Researcher: The target is the chemotaxis protein CheC from Bacillaceae: MQIEKLTSVQLDVLREIGNIGAGNAATSMSLLTNQKVDMDVPVVQLIPFGQVMELIGGADELVVAIYLRILGEAPGTVYFIMSLAEAEQLVRQIIHDNSFTLGMEEEIDDFAISALMEAGNILTGSYLSALSDFININMQPSIPNLAIDMAGAILSVGLIELSNVTDYAIVIDTRMNNDEDRNRFKGHFFLLPDTETVPKIFNALGIDYYE

The starting nanobody, numbered sequentially, is: DVQLVESGGGLVQAGGSLRVSCAASGRTSSIKYMGWFRQAPGKEREFVAAIRWSDGSAYYADSVKGRFTISRDSAKNTVYLQMNSLKPEDTAVYYCAAVVILSYYGGDTPILRIYWGQGTQVTVSS

Predicted starting complex, target first:
């Protein structure tokens, strides 16, 4: 299949997958934080991999990322990425300590790591469970990774682990906002399906695709 | 902690070659990857090349494939970048990076940290 040429139907299917996955994840985050978490309409883009970093504020933006492989019938990579400020707010909500600061000049607090990993496990598990149920194909998360650094460095490490990644990515970006301040919790889910995964998704849904 | 020290930068004419190296010290047993990023004036830092520490598999940005070669000496915990057929566009500060497993959350989930060197200037004159 040629990644550069997706039909409007194929893009709509990818948007719906993004919407269902992020919707279930947003519900789980609302329960975790005891606050309503909303999400924006998913953005699906076919872009050079280097441009993915611009969706999160540029390659030099300091971020917290939780990322993993999708194992099973539909391989790919999932990133959950947020800025340091967003991660700080998320930790404050989880541990119920509004005075907490993340602090990058020193070692990261064990409570902060635990909070971020708990959120990451809930979000990625909910996302993949919803997608697996929707498309009725086996999708299981690998052991996730937690990384805190510039977005360009983290995404580059993920690229290295994928091996043989094409020059282009299909990015399903879904932003989540909390109810108190829609600009304060803008975590991003990036679903980067392997090239082979897109035809499998369409076949599983009974939708024709072209090479 | 992991400390990274680059060396070997300098001035070279277009078409020339230069080799930079980076030595790692400290907690080096947990290194997963080592590699190189570069930052030209007014641009963001970009990936150049990386090597997986366990098996020596090498990865390159498209802009340097065929011209640059990354290698390692695992006994010395040192990574090298051989840069051939240099172009003015290759002018940048080259940063060594190491991806390190700090710990495992819950026994199986790696917590990764990226350590950076101070950078070494490479200038390619026309």
């Amino acid at each position: 299949m040629q990644i550069e040429k997706l039909t409007s139907v194929q893009l709509d299917v990818l948007r719906e997958i993004g919407n269902i996955g992020a919707g279930n994840a947003a519900t789980s985050m609302s329960l975790l934080t005891n606050q309503k978490v909303d999400m924006d309409v998913p953005v699906v883009q076919l872009i050079p991999f280097g441009q993915v970093m611009e969706l999160i504020g540029g390659a030099d933006e300091l971020v917290v990322a939780i990322y993993l492989r999708i194992l099973g019938e539909a391989p790919g990579t999932v990133y959950f990425i947020m800025s340091l400020a967003e991660a700080e707010q998320l930790v404050r909500q989880i541990i119920h300590d509004n005075s907490f600061t993340l602090g990058m000049e020193e070692e990261i607090d064990d409570f902060a790591i635990s909070a971020l990993m708990e959120a990451g496990n809930i979000l990625t598990g909910s996302y993949l469970s919803a997608l697996s149920d929707f498309i009725n194909i086996n999708m299981q998360p690998s052991i996730p990774n937690l990384a805190i650094d510039m977005a360009g460095a983290i995404l580059s490490v993920g690229l290295i682990e994928l091996s043989n990644v094409t020059d282009y990515a299909i990015v399903i970006d879904t932003r989540m906002n909390n109810d108190e301040d829609r600009n304060r919790f803008k975590g991003h889910f990036f679903l980067l399906p392997d090239t082979e995964t897109v035809p499998k998704i369409f076949n599983a849904l009974g939708i024709d695709y072209y090479e | 902690d992991v400390q990274l020290v680059e060396s070997g930068g300098g001035l070279v004419q277009a078409g020339g070659s230069l080799r930079v190296s980076c030595a790692a010290s400290g907690r080096t047993s947990s290194i997963k990857y080592m590699g190189w990023f570069r930052q030209a004036p007014g641009k963001e830092r970009e990936f150049v090349a990386a090597i997986r520490w366990s098996d020596g598999s090498a990865y390159y940005a498209d802009s340097v494939k065929g011209r640059f070669t990354i290698s390692r000496d695992s006994a010395k915990n040192t990574v090298y970048l051989q840069m051939n057929s240099l172009k003015p566009e290759d002018t940048a500060v080259y940063y060594c990076a190491a991806v390190v497993i700090l710990s495992y959350y819950g026994g199986d989930t790696p917590i990764l940290r990226i350590y950076w060197g101070q950078g070494t200037q490479v200038t390619v004159s026309s």

Modeller: All structures and binding effects here come from a model's assessment of the predicted interface, not from measurement.

Researcher: What does K32S/Y105S/I114V do to the nanobody?

Modeller: It is predicted to diminish binding. All three side chains shrink, one in CDR1 and two in CDR3. Neither version docks reliably, so contacts offer no explanation.

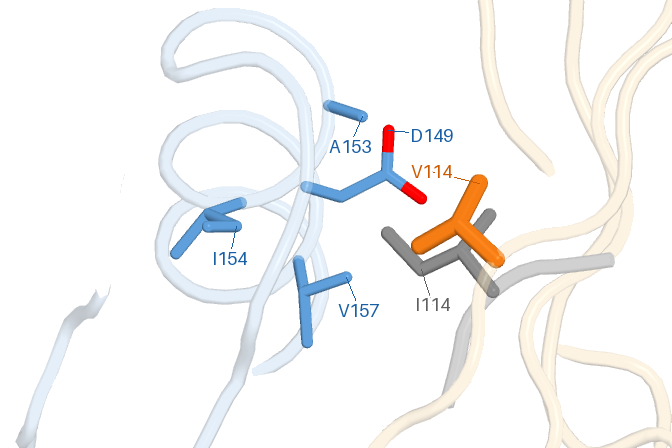
I114V near target Asp149, Ala153, Ile154 and Val157, with the old side chain gray, the new orange and target residues blue. The close-ups each come from a single predicted structure, whose polar contacts are dashed; a bond that most other predictions lack is treated as absent in the text.

Researcher: And R52W/Y105F/I114L?

Modeller: That is less likely to bind, by the model. CDR2 trades a charge for an aromatic ring, while CDR3 loses a hydroxyl and reshapes a branched side chain. The placement stays uncertain.

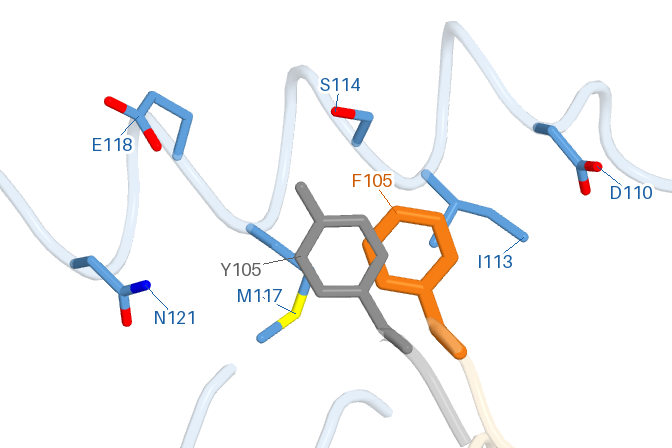
Y105F near target Ser114, Met117 and Glu118.

Researcher: What about Y59G alone?

Modeller: Predicted binding diminishes. Glycine removes a CDR2 ring and loosens the backbone, but without a dependable pose I cannot say which matters.

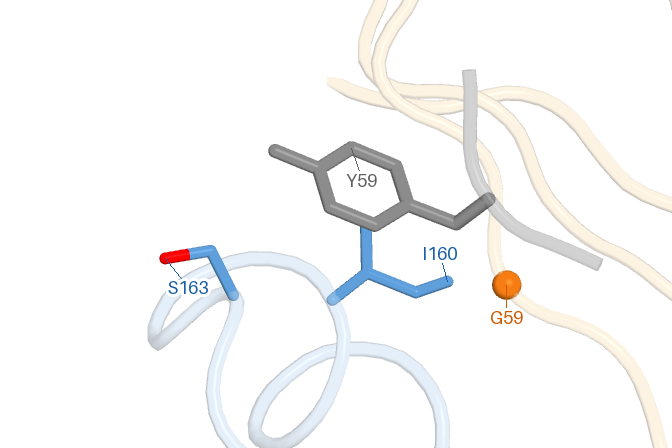
Y59G near target Ile160 and Ser163.

Researcher: How does R52F/T109V/I114R fare?

Modeller: The model makes it less likely to bind. Positions 52 and 109 turn hydrophobic and 114 becomes charged, with docking still unresolved. The starting design remains the parent.

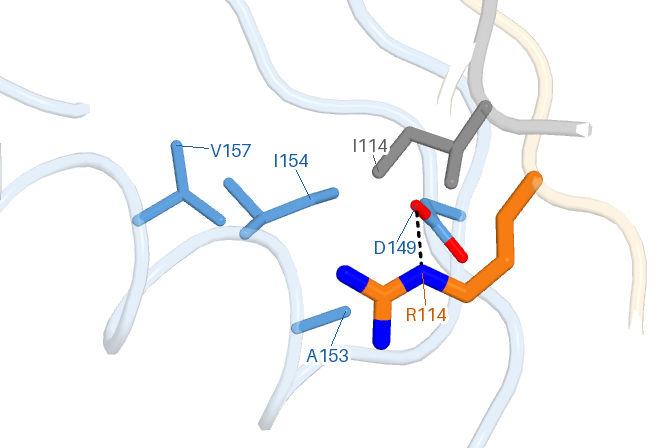
I114R near target Asp149, Ala153, Ile154 and Val157.

Researcher: And D108S/T109N/L112V, all in CDR3?

Modeller: This is predicted to boost binding, and it becomes the parent. A credible pose appears: Ser108 grazes target Ile143, Asn109 rests against target Met117 and Ile143, and Val112 hydrogen-bonds backbone to backbone with target Leu146, in a strand. Shedding aspartate's charge may suit this hydrophobic patch, though no change is isolated.

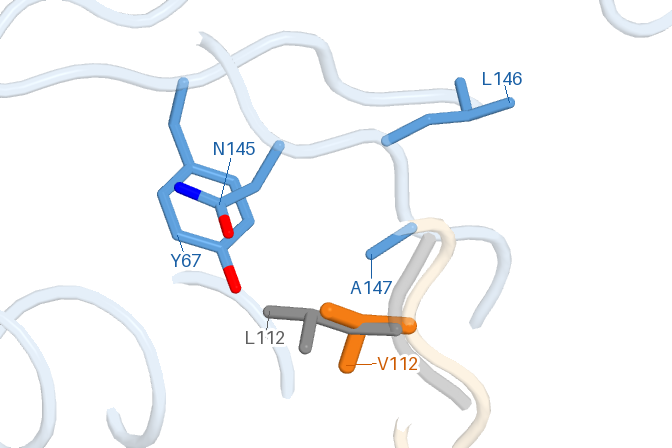
L112V near target Tyr67, Asn145, Leu146 and Ala147.

Researcher: What comes of Y33K/I111P/I114V?

Modeller: It is far less likely to bind, by the model, and the pose becomes unreliable. In the parent, Tyr33 lies against target Ile160 and Glu161, Ile111 against Leu146, and Ile114 against Asp149 and Ala153. Losing that packing could be responsible, as could proline constraining the backbone beside the strand pairing.

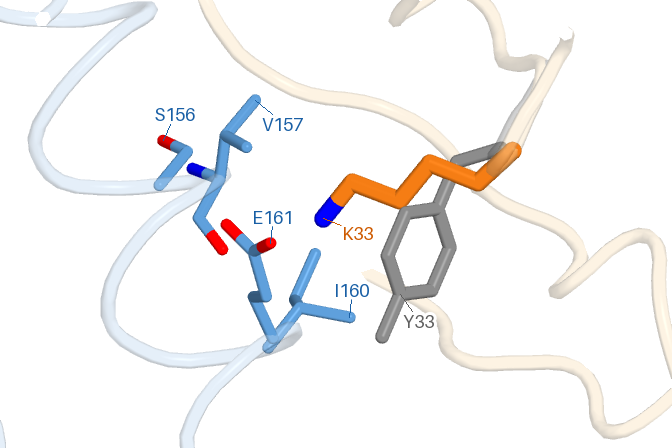
Y33K, overlaid on the parent's pose, near target Ser156, Val157, Ile160 and Glu161.

Researcher: How about K32Y/P110E/R113K?

Modeller: Binding is predicted to diminish, with no trustworthy placement. Tyrosine cannot keep Lys32's salt bridge to target Glu161. Glutamate adds negative charge where Pro110 meets target Asn145 and pairs with Leu146's backbone. Arg113 only brushes the target, so I suspect the other two changes more.

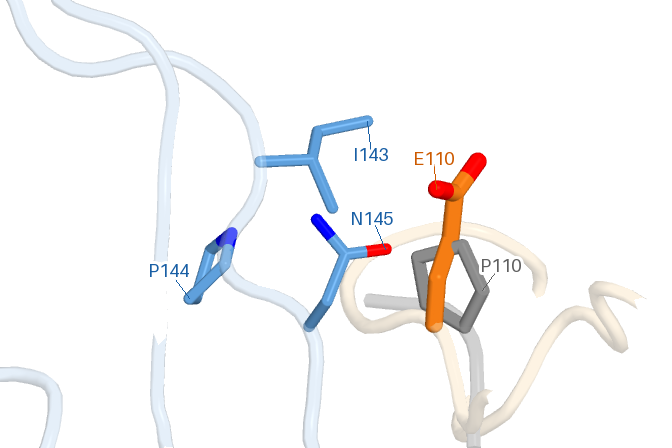
P110E near target Ile143, Pro144 and Asn145.

Researcher: And Y105G/N109K/R113L?

Modeller: By the model, binding is less likely, and the docking turns uncertain. The parent's Tyr105 covers target Ile113, Ser114 and Met117 and hydrogen-bonds to Glu118, which glycine cannot do. Lysine also brings charge to Asn109's spot beside target Met117 and Ile143. Either could contribute.

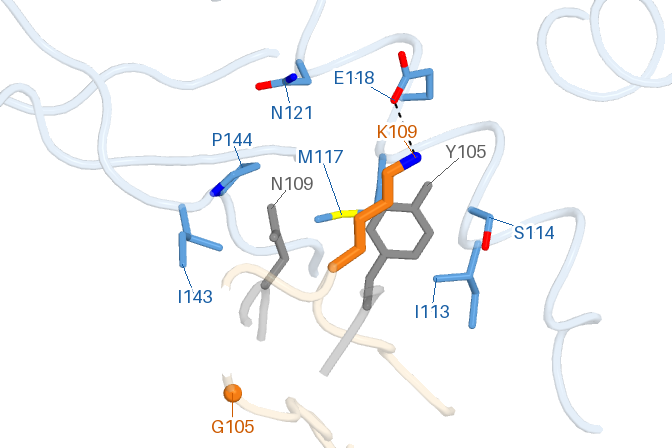
N109K and Y105G near target Ser114, Met117, Glu118 and Ile143.

Researcher: What does S108A/N109L/I114R give?

Modeller: A design far less likely to bind, by the model, with no settled pose. The first two changes remove polar groups near target Ile143. Arginine may be too long and polar for Ile114's place against target Ala153, despite nearby Asp149, but the effects cannot be separated.

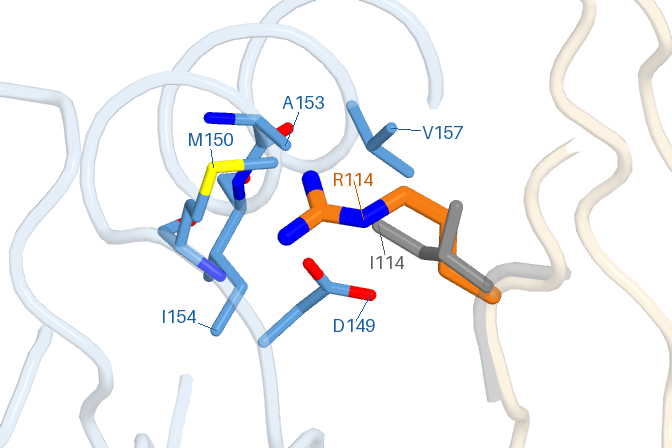
I114R, overlaid on the parent's pose, near target Asp149, Met150 and Ala153.

Researcher: And Y59W/Y105T/V112M?

Modeller: The prediction is diminished binding, again without a firm pose. Tryptophan enlarges the ring touching target Ile160, threonine removes the ring over target Met117, and methionine replaces a strand-favoring valine paired with target Leu146. The parent stands.

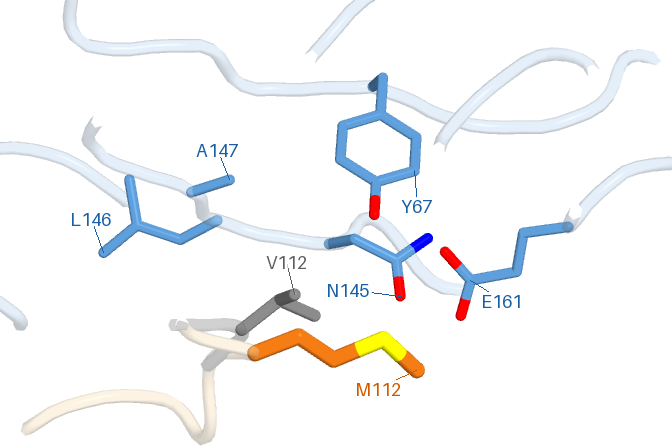
V112M, overlaid on the parent's pose, near target Tyr67, Asn145, Leu146 and Ala147.

Researcher: What about P110R by itself?

Modeller: It is predicted to boost binding greatly, making it the new parent. Arg110 keeps proline's contact with target Asn145 and backbone bond to Leu146, while reaching Ile143 and hydrogen-bonding to Asn145. The pose shifts, and the nanobody's Val112 now meets Asn145 too. Arginine's reach and hydrogen-bond donors, including a backbone NH that proline lacks, plausibly suit this strand edge.

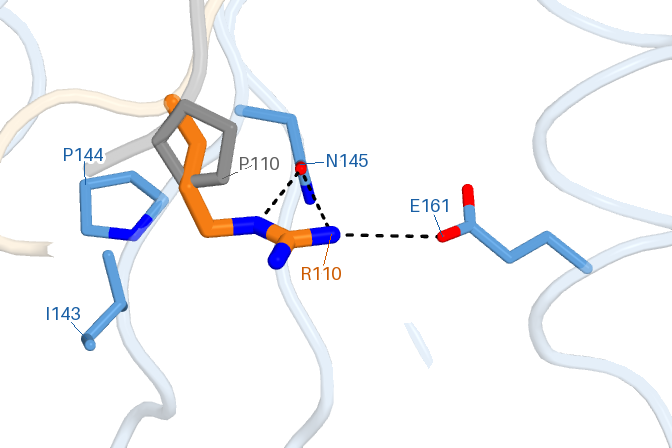
P110R near target Ile143, Pro144 and Asn145.

Researcher: How does A58T/Y105G/S108N do?

Modeller: It is more likely to bind, by the model, and is carried forward. Positions 58 and 105 make no consistent contact before or after; in the shifted pose, Tyr105 has already left the target helix. Asn108 skims target Ile143 and Pro144, where serine skimmed Met117 and Ile143. Elsewhere, Tyr104 gains a hydrogen bond to target Asp110's backbone, and Asn109 one to target Asn121. The benefit may be indirect, through CDR3 settling differently.

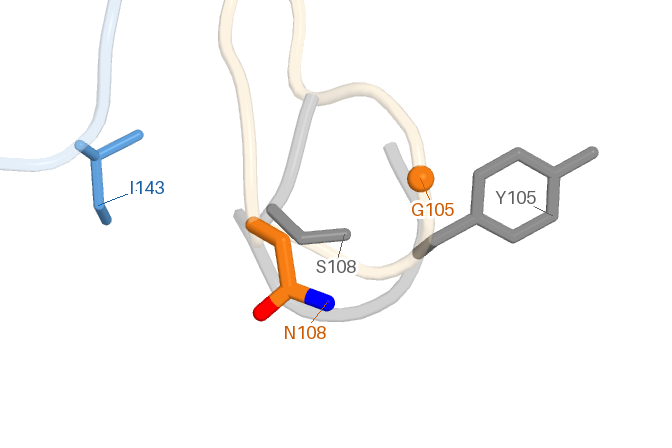
S108N and Y105G near target Ile143.

Researcher: And Y33F/Y59F/N109L?

Modeller: Predicted binding is about the same, so the parent stays. Both phenylalanines keep their contact with target Ile160, though position 33 loses its hydrogen bond to Glu161. Leu109 gives up the bond to target Asn121 but adds Pro144 and Leu146 to its Met117 contact. Tyr104's backbone-directed bond also goes. Extra hydrophobic contact may offset the polar losses.

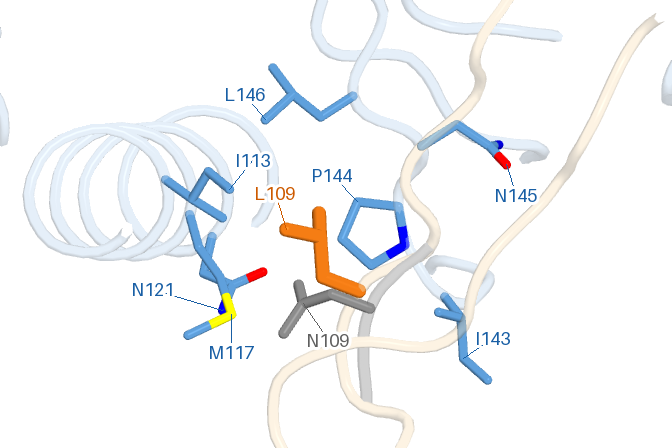
N109L near target Met117, Asn121, Pro144 and Leu146.

Researcher: What does I111L do?

Modeller: It leaves predicted binding essentially unchanged and is not kept. Isoleucine touches target Ile113, whereas leucine touches Met117 and Leu146, and the nanobody's Val112 picks up target Ala147. This hydrophobic patch seems to accept either shape.

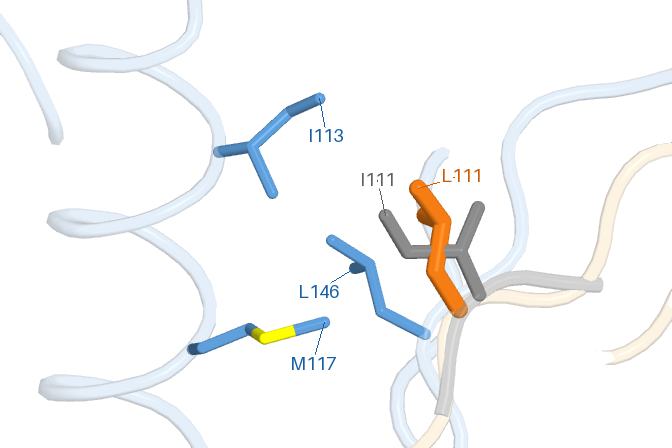
I111L near target Ile113, Met117 and Leu146.

Researcher: And Y33H?

Modeller: The model finds it less likely to bind. Histidine keeps tyrosine's contacts with target Ile160 and Glu161, hydrogen bond included, and adds Val157. The nanobody's Arg52 and Val112 gain contacts too, but framework Phe37 and Phe47 lose target Ser156. Perhaps the smaller, more polar ring seats the framework less well.

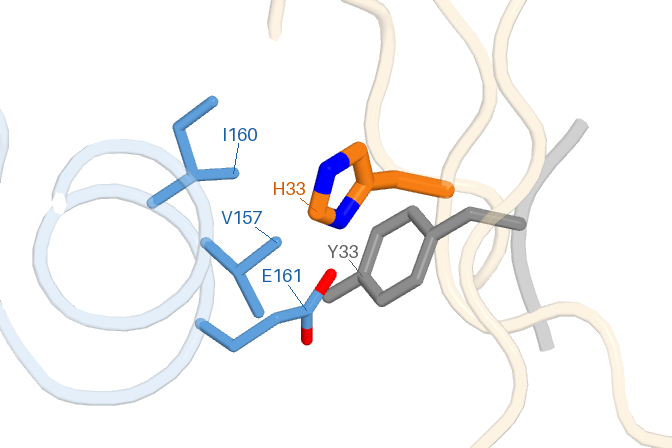
Y33H near target Val157, Ile160 and Glu161.

Researcher: Which design comes out best?

Modeller: The one carrying A58T/Y105G/D108N/T109N/P110R/L112V. By the model, it is far more likely to bind than the start, with a confident interface: DVQLVESGGGLVQAGGSLRVSCAASGRTSSIKYMGWFRQAPGKEREFVAAIRWSDGSTYYADSVKGRFTISRDSAKNTVYLQMNSLKPEDTAVYYCAAVVILSYGGGNNRIVRIYWGQGTQVTVSS

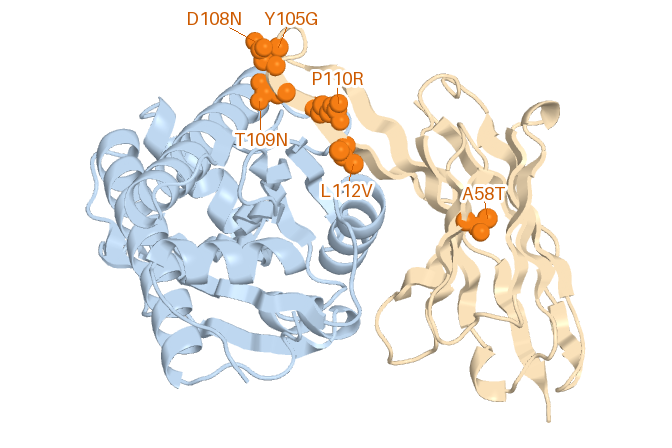
The whole final complex, with CheC pale blue, the nanobody pale orange and changed side chains as orange spheres.

Researcher: What does this target want from a binder?

Modeller: The predictions favor a CDR3 that pairs backbones with target Pro144 and Leu146 through Arg110 and Val112. Arginine over proline at 110 is the clearest single gain. Nearby, binder position 111 takes isoleucine or leucine, Asn109 bonds to target Asn121, and Tyr104 reaches target Asp110's backbone.

Along the target helix from Ala153 to Glu161, they favor hydrophobic cover from the binder's Phe37, Phe47, Val99, Ile114 and Trp116, tyrosine or phenylalanine at 33 and 59, and Lys32 opposite Glu161. Framework Gln39, Glu44 and Arg45 hydrogen-bond to the target loop around Asp60, although Glu44 sits near that like charge.

They disfavor histidine at 33 and glycine at 59, each tried alone. Lysine at 33 or 109, glutamate at 110, proline at 111 and replacements for Ile114 also look best avoided, though those appear only in combinations.